Editing an antibody Fv against a zinc ribbon domain-containing protein from Anaerococcus

Target sequence: MDFLDGVFSKVSKASNKVSESAKTKLEESKLRKEYKNLEEEMNEALRLLGCEVYDRLEKGESLPDFKEDRENIKSLYEKLTSLNSQINILTSATRKCPNCGAIYEANSNFCPICGQKREVDG

Starting antibody: VH: QVQLVQSGPEVKKPGASVKVSCKASGYTSEYYGISWVRQAPGQGLEWLGWISLYDGETNYAQKFQGRVTMTTDTSTSTASMELRSLRSDDTAVYYCARSYLRYDEDSDQLYARLLGPWGQGTLVTVSS VL: DIQMTQSPVSLSASVGDRVTITCRASQSIGSRLNWYQQKPGRAPKLLIYYASLLKTGGPSRFSGRGSETEFSLTISSLQPEDFATYYCQQDYSASPTFGQGTKLEIK

Predicted complex (target, then binder):
């Protein structure tokens, strides 16, 4: 076997592993930054709502429904939950049940929803 | 973080119009708008108006009614402000800033709460 | 429009000094008063909102007080990076307005 063929094969495999690892870390970094930014937006929305509530209560006024504020906060919460799920899947902290599709902790022996036994990797 | 990037500096003659653009990157939401604020050299801050990113509703400062038009393009996350019939005292740095637009059902009004983050500013010079 | 009047127009102080800037509204605005810091050549930056709430990440040496028509911004121990112009701004009405600014110079 030619030494150059063996060296080329190892370099090619190592290059692929490094490229995929770097790509995964970059994607994780992007998702975590987006999560932090949305978390700050949600906290700001909550504080602003608190200011509106405080104004009315100090004046002895009734509280309106705050529909737009509540819808904004709900939307931000849903986005944060989705990002957290994506991060967990990307980092292998959770897995998807092959039977019912539930997302559960990767270290669980059974799916908490349907009871499907976890298959151990390798 | 939300970042606002504005178009480059402009030099105009009196009587002309100028259009300044402001592109948002990062998180945007239908519950935010863009306020425009200007600052003449050595002077303070002057609010021109805001535009809602949700439906394009505008509220202009009385001083600029009839001379200013604000628009949005949601497909590119860009707000624009056009100021017409320019005079030399319109020379200023023009800023865009994100505002949280809160609708108050009791007053049937939108209120701009907080200004920030801000764009880098666009110098508009009006001279003969 | 609601007129906002700041004082002083300018002041000089030394590092470590306690500095207070005031802002008066032409009518009651509750606690709907914000403070912005603007360094030369840069866009303004929100420091304080709702009269007394420090923006997340802001230095704890800044504090705001007041309600209704009289407000103040205090810097408890002035730092070299606090050289800036400070603006108050009401967001009580649908047409926000700014004070004329207070220029703080560091000796």
């Amino acid at each position: 076997m030619d030494f150059l063929d063996g060296v080329f094969s190892k370099v090619s495999k190592a290059s692929n592993k490094v490229s995929e690892s770097a790509k995964t870390k970059l994607e994780e970094s992007k998702l975590r930054k987006e999560y932090k930014n949305l978390e700050e937006e949600m906290n700001e929305a909550l504080r602003l709502l608190g200011c509106e509530v405080y104004d009315r209560l100090e004046k002895g006024e009734s509280l309106p429904d705050f529909k737009e504020d509540r819808e904004n906060i709900k939307s931000l919460y849903e986005k944060l939950t989705s990002l957290n799920s994506q991060i967990n899947i990307l980092t292998s902290a959770t897995r998807k049940c092959p039977n019912c599709g539930a997302i559960y902790e990767a270290n669980s022996n059974f799916c908490p929803i349907c009871g499907q036994k976890r298959e151990v990797d390798g | 973080q939300v970042q606002l990037v504005q178009s480059g500096p402009e030099v105009k003659k009196p009587g002309a119009s100028v259009k300044v653009s402001c592109k948002a990157s990062g998180y945007t939401s239908e519950y935010y708008g863009i306020s425009w604020v200007r600052q003449a050299p050595g002077q303070g801050l002057e609010w021109l108006g805001w535009i809602s990113l949700y439906d394009g509703e505008t509220n202009y400062a009385q001083k600029f009614q009839g001379r200013v038009t604000m628009t949005t393009d949601t497909s590119t996350s860009t707000a624009s402000m056009e100021l017409r019939s320019l005079r030399s005292d319109d020379t200023a740095v023009y800023y865009c800033a994100r505002s949280y637009l809160r609708y108050d059902e009791d007053s049937d009004q939108l209120y701009a709460r907080l200004l920030g983050p801000w764009g880098q500013g666009t110098l508009v010079t009006v001279s003969s | 429009d609601i007129q906002m009047t700041q004082s002083p127009v300018s002041l000089s102080a030394s590092v470590g000094d306690r500095v207070t800037i005031t802002c008066r509204a032409s009518q009651s605005i509750g606690s709907r008063l914000n403070w912005y810091q603007q360094k030369p050549g840069r866009a303004p930056k929100l420091l304080i909102y709702y009269a007394s709430l420090l923006k997340t990440g802001g230095p704890s040496r800044f504090s705001g007080r007041g309600s209704e028509t009289e407000f103040s911004l205090t810097i408890s121990s002035l730092q070299p990076e606090d050289f800036a112009t400070y603006y108050c701004q009401q967001d009580y009405s649908a047409s926000p307005t700014f004070g004329q600014g207070t220029k703080l110079e560091i000796k």

Binder residues carry H: for the heavy chain or L: for the light chain, and target residues have no prefix. Numbering is sequential along each chain.

The site is mostly helical and acidic, with E41, E44, E52, D55 and D69 around the nonpolar L48 and C51. The starting antibody meets the acids with H:R98, H:R102, H:R113, L:R32 and L:K55, while H:Y27 lies against L38 and L76.

All structures and outcomes here are computed, and none has been tested experimentally. Each variant is built on, and compared with, the best design so far, called the incumbent.

Variant 1. What happens with H:Y32→F, H:R102→K, H:E105→D and L:S52→R?

Result: The variant is predicted to bind more tightly and becomes the incumbent. In CDR-H3, H:K102 keeps arginine's salt bridge to D69, gives up the one to E52 and leans on L48. H:D105 gains a salt bridge to R56. Lacking a hydroxyl, H:F32 loses the hydrogen bond to E41, which H:Y100 now supplies. L:R52 has no lasting contact. The new charge pair may help, but no edit can be credited alone.

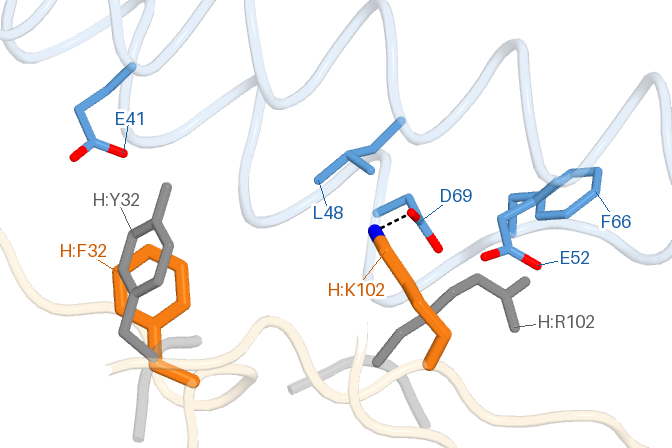
H:R102→K and H:Y32→F near E41, L48, E52 and D69, with old side chains gray, new ones orange and target residues blue. Here and below, any dashes link polar atoms that lie close in one sampled model; the text counts only contacts that most of the models share.

Variant 2. How do H:R98→E, H:L114→V and L:Y50→M fare?

Result: Predicted affinity is far lower. The antibody adopts a different pose, in which H:E98 has lost the salt bridge to E41 and sits near the like-charged D55. L:M50 touches E41 and E44, whereas the tyrosine held C51 and D55. H:V114 makes only glancing contact, as leucine did. Reversing a charge that faces an acidic surface is a plausible cause.

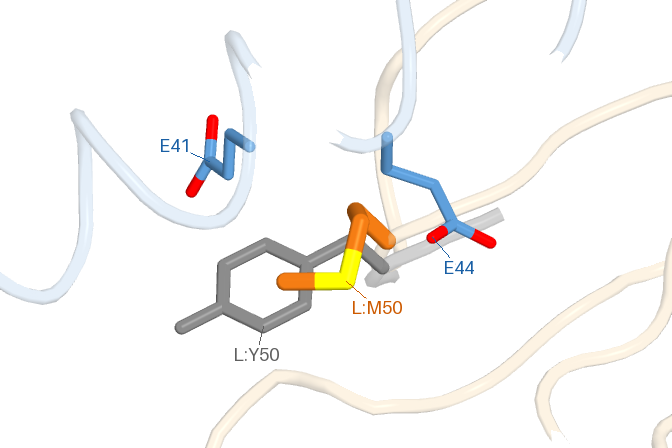
L:Y50→M near E41 and E44, with the earlier binder overlaid on the variant's pose.

Variant 3. What do H:Y27→V and L:T56→M do?

Result: They are predicted to impair binding severely, and the antibody cannot be placed reliably. In the incumbent, H:Y27 of CDR-H1 rests on L38, L76 and K79 and hydrogen-bonds to N72, while L:T56 of CDR-L2 hydrogen-bonds to E44 and R47. Valine lacks tyrosine's reach and neither replacement has a hydroxyl, so either edit could be responsible.

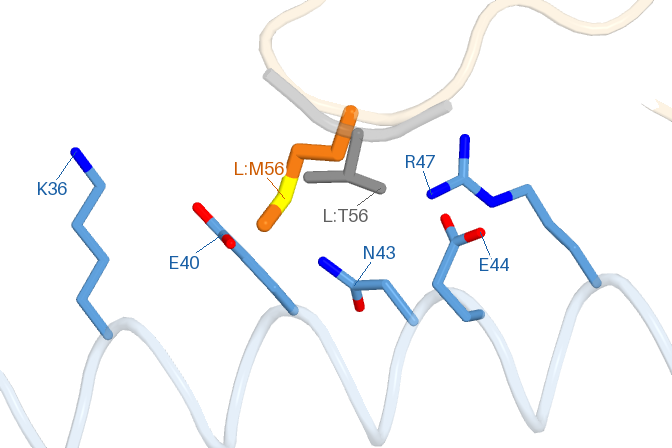
L:T56→M near E40, E44 and R47, overlaid on the incumbent's pose.

Variant 4. Where does a variant with H:D104→T and L:Y50→E rank?

Result: It ranks far lower, with no dependable binding geometry. The edits remove the charge that paired H:D104 with R56 and the tyrosine that covered C51 and hydrogen-bonded to D55. A glutamate there would probably repel D55.

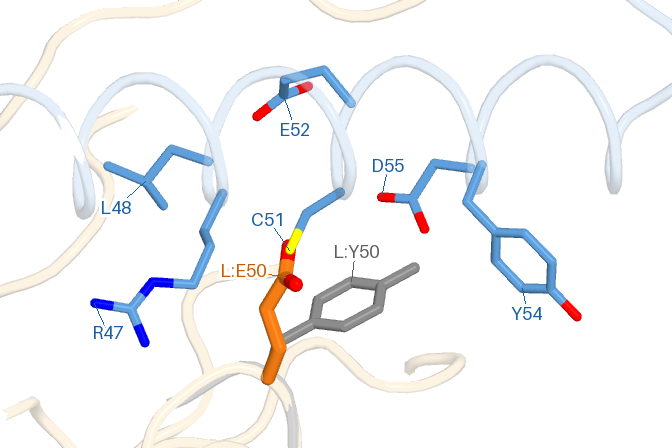
L:Y50→E near C51, E52 and D55, overlaid on the incumbent's pose.

Variant 5. What is the effect of H:D105→S with L:K55→L?

Result: The predicted effect is strongly negative, and the antibody's position is uncertain. H:D105 had a salt bridge to R56, while L:K55 only brushed E44. Both edits remove a charge that complements its target neighbour, though these modest contacts do not fully explain so large a drop.

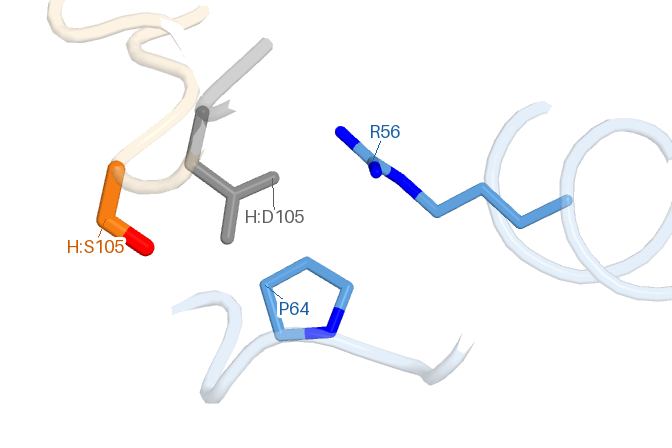
H:D105→S with R56 and P64.

Variant 6. How does binding respond to H:K102→E, H:D104→W and L:R32→N?

Result: This variant is predicted to bind much more weakly, and no trustworthy complex emerges. The incumbent paired H:K102 with D69, H:D104 with R56, and L:R32 with E52 and D55. None of the replacements can keep those salt bridges, and H:E102 would likely be repelled by E52 and D69.

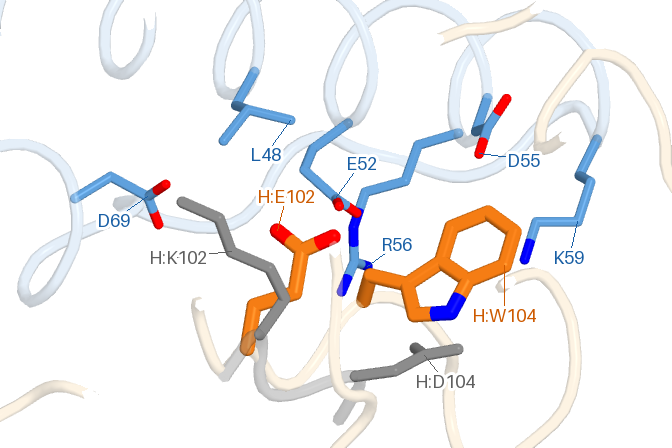
H:K102→E and H:D104→W near E52, R56 and D69, overlaid on the incumbent's pose.

Variant 7. What follows from H:E30→N, H:R98→K, L:R32→H and L:Y50→G?

Result: Predicted affinity falls sharply, leaving the pose unresolved. H:N30 removes a negative charge near E71, and H:K98 keeps the positive charge that served E41. However, glycine strips away the L:Y50 ring, and a mostly neutral histidine is unlikely to keep the L:R32 salt bridges. Lost contact around C51 and D55 may outweigh any relief.

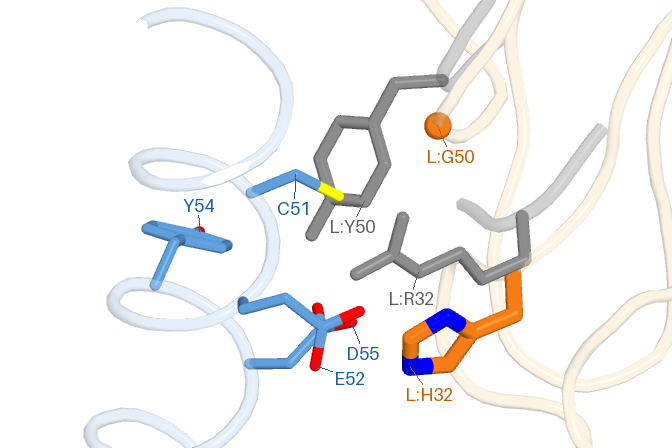
L:R32→H and L:Y50→G with C51, E52, Y54 and D55.

Variant 8. How do H:Y27→S, H:L114→A, L:L53→F and L:T56→I compare with the incumbent?

Result: The variant ranks far lower and has no reliable placement. H:L114 and L:L53 only grazed L48 and C51, respectively, whereas H:Y27 and L:T56 supplied both packing and hydrogen bonds. As in variant 3, suspicion falls on that pair, without separating them.

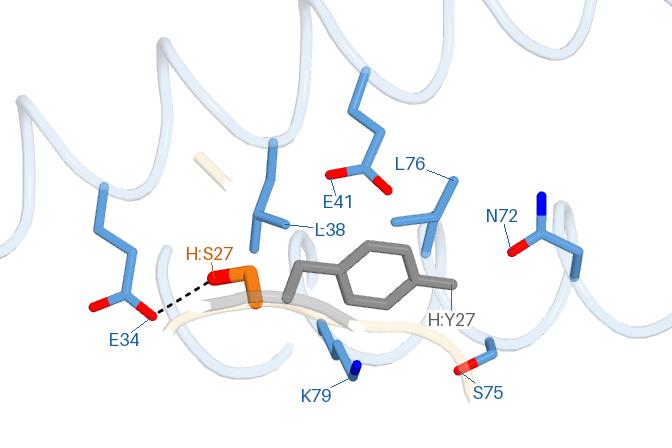
H:Y27→S with L38, E41, N72, S75 and L76.

Variant 9. What happens with the neighbouring edits L:Y49→K and L:Y50→E?

Result: The pair is predicted to impair binding greatly, and the modelled arrangement is unreliable. The framework residue L:Y49 lay against E44 and R47 and hydrogen-bonded to both, while L:Y50 engaged C51 and D55. Both rings are gone, and the new charges could be repelled by R47 and D55, respectively.

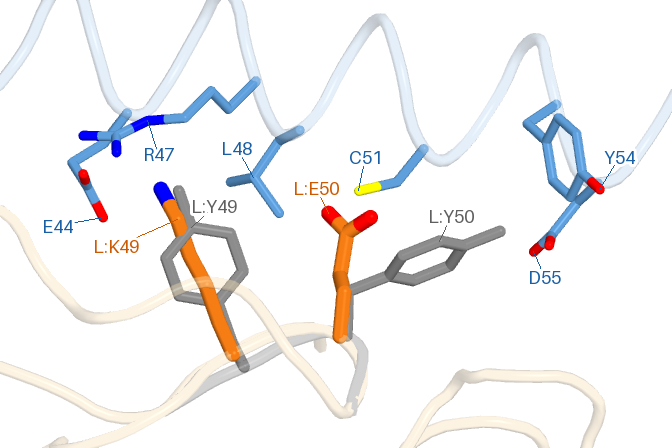
L:Y49→K and L:Y50→E near E44, R47, C51 and D55, overlaid on the incumbent's pose.

Variant 10. What do H:Y100→L, H:K102→R and H:L114→W do together?

Result: The variant is predicted to bind more weakly. H:L100 loses the hydrogen bond to E41 and most contact with L48, against which H:W114 now presses. H:R102 keeps the D69 salt bridge. Elsewhere, H:Y27 lets go of L38, N72 and L76, suggesting that extra bulk in CDR-H3 disturbs the seating of CDR-H1.

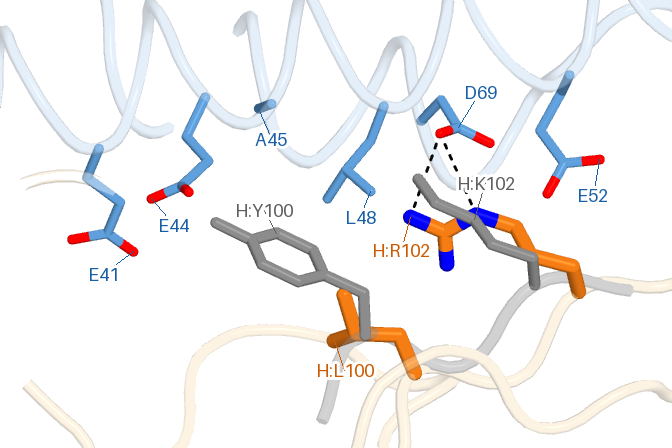
H:K102→R and H:Y100→L with E41, L48, E52 and D69.

Variant 11. How do H:Y100→L, H:D104→S and H:G116→D fare?

Result: Predicted affinity is higher, and this variant becomes the incumbent. The edited residues explain little: H:L100 loses the E41 hydrogen bond and just skims D69, H:S104 loses the R56 salt bridge, and H:D116, like the glycine, has no persistent contact.

The gain may be indirect. H:Y27 adds a hydrogen bond to S75, H:F32 settles against N72, H:K102 pairs with E52, and H:D106 no longer sits near the like-charged E61. Against that, H:Y31 loses a hydrogen bond to E71 and H:R113 its salt bridge to E52. H:Y100 and H:D104 appear replaceable, which points toward the accompanying edits in variants 4 and 10.

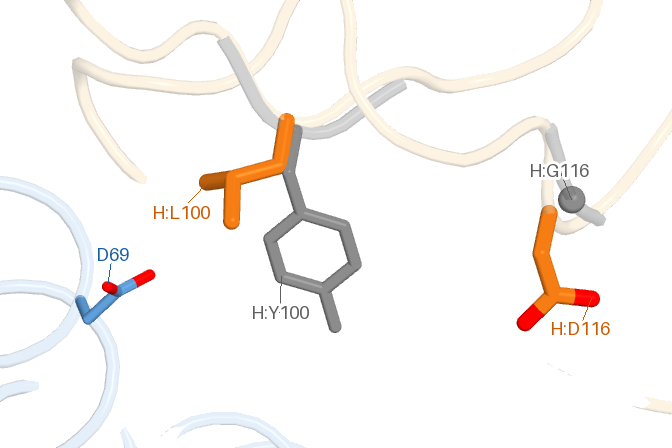
H:Y100→L and H:G116→D with D69, the earlier binder overlaid on the variant's pose.

Variant 12. What is the effect of H:L110→F with L:R32→K?

Result: The predicted effect is positive, and both edits join the incumbent. H:F110 lightly touches E68, where leucine had no stable contact. In CDR-L1, L:K32 gives up arginine's salt bridge to E52 but also escapes the nearby positive R56. H:R113 takes up E52 and lies on L48, and H:Y27 gains contact with E41. Better distribution of charge pairs may explain the gain.

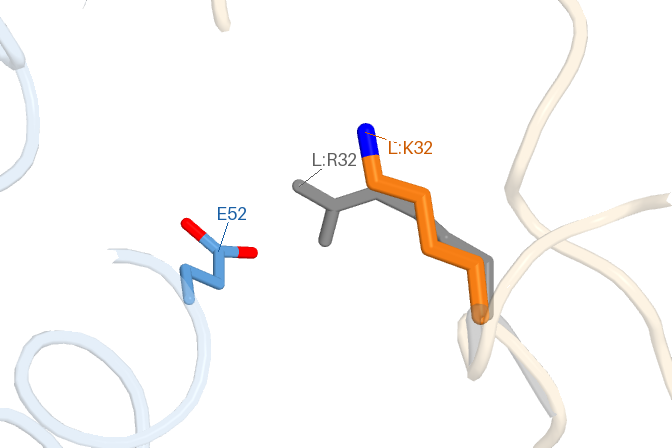
L:R32→K with E52.

Variant 13. What follows from H:L100→I, H:K102→S, L:K32→R and L:K55→R?

Result: Binding is predicted to be far weaker, with no credible pose. H:K102 formed salt bridges with E52 and D69, which a short, neutral serine cannot replace, making it the likeliest cause. The other edits conserve chemistry, and H:L100 and L:K32 made only faint contact, but L:R55 could upset the lysine's close pairing with E44.

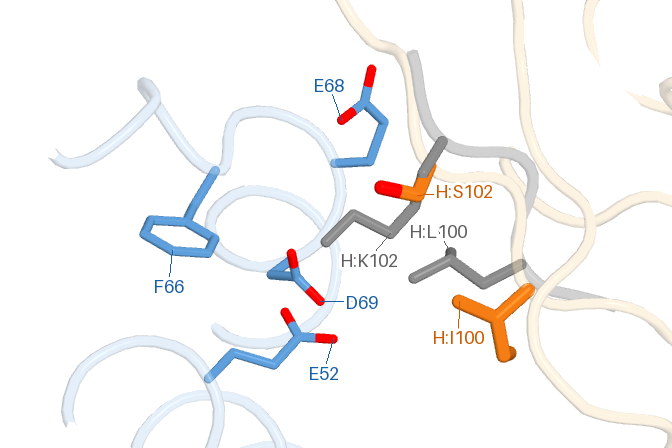
H:K102→S and H:L100→I near E52, E68 and D69, overlaid on the incumbent's pose.

Variant 14. Where does a variant with H:L114→Y and L:T56→S rank?

Result: It ranks far below the incumbent. H:Y114 goes beyond leucine's light touch on L48, packing there and hydrogen-bonding to E44. L:S56 keeps a hydroxyl yet loses threonine's hold on E40, E44 and R47. The pose shifts, and despite new heavy-chain contacts, H:Y27 loses its hydrogen bonds to N72 and S75. The tyrosine may compete for E44, or threonine's methyl group may help seat CDR-L2.

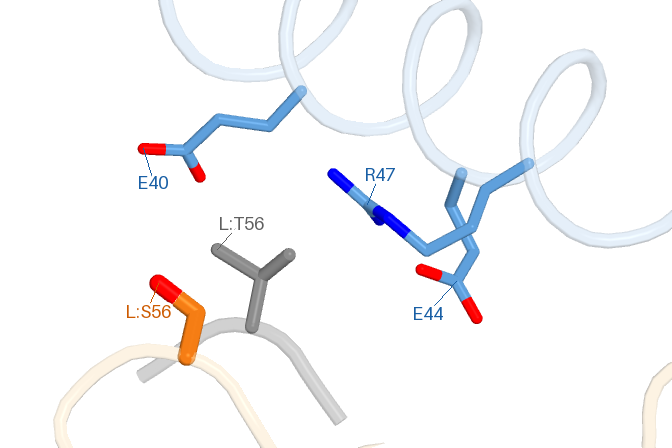
L:T56→S with E40, E44 and R47.

The best design is variant 12, which carries the edits of variants 1, 11 and 12. It ranks far above the start, and its interface is predicted with confidence.

Final sequence: VH: QVQLVQSGPEVKKPGASVKVSCKASGYTSEYFGISWVRQAPGQGLEWLGWISLYDGETNYAQKFQGRVTMTTDTSTSTASMELRSLRSDDTAVYYCARSLLKYSDDSDQFYARLLDPWGQGTLVTVSS VL: DIQMTQSPVSLSASVGDRVTITCRASQSIGSKLNWYQQKPGRAPKLLIYYARLLKTGGPSRFSGRGSETEFSLTISSLQPEDFATYYCQQDYSASPTFGQGTKLEIK

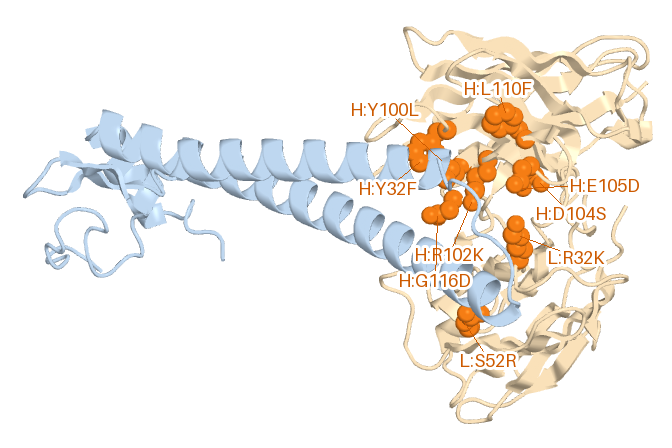
The final complex, with the target pale blue, the binder pale orange and side chains that differ from the start as orange spheres.

The predictions favor a binder that meets this target's acids with well-placed positive side chains: H:R98 at E41, H:K102 and H:R113 at E52 and D69, L:K55 at E44, and L:R52, which reaches D55 in the final complex. They also favor tyrosines along the helices, with H:Y27 spanning L38, N72, S75 and L76, L:Y49 on E44 and L48, and L:Y50 on C51 and D55. Threonine suits L:56, where it hydrogen-bonds to E44 and R47.

They disfavor acids at H:98, H:102 or L:50, small residues at H:27 or H:102, and large aromatics at H:114, while H:100 and H:104 leave room for change. Because every variant combines edits, these preferences for single positions remain inferences.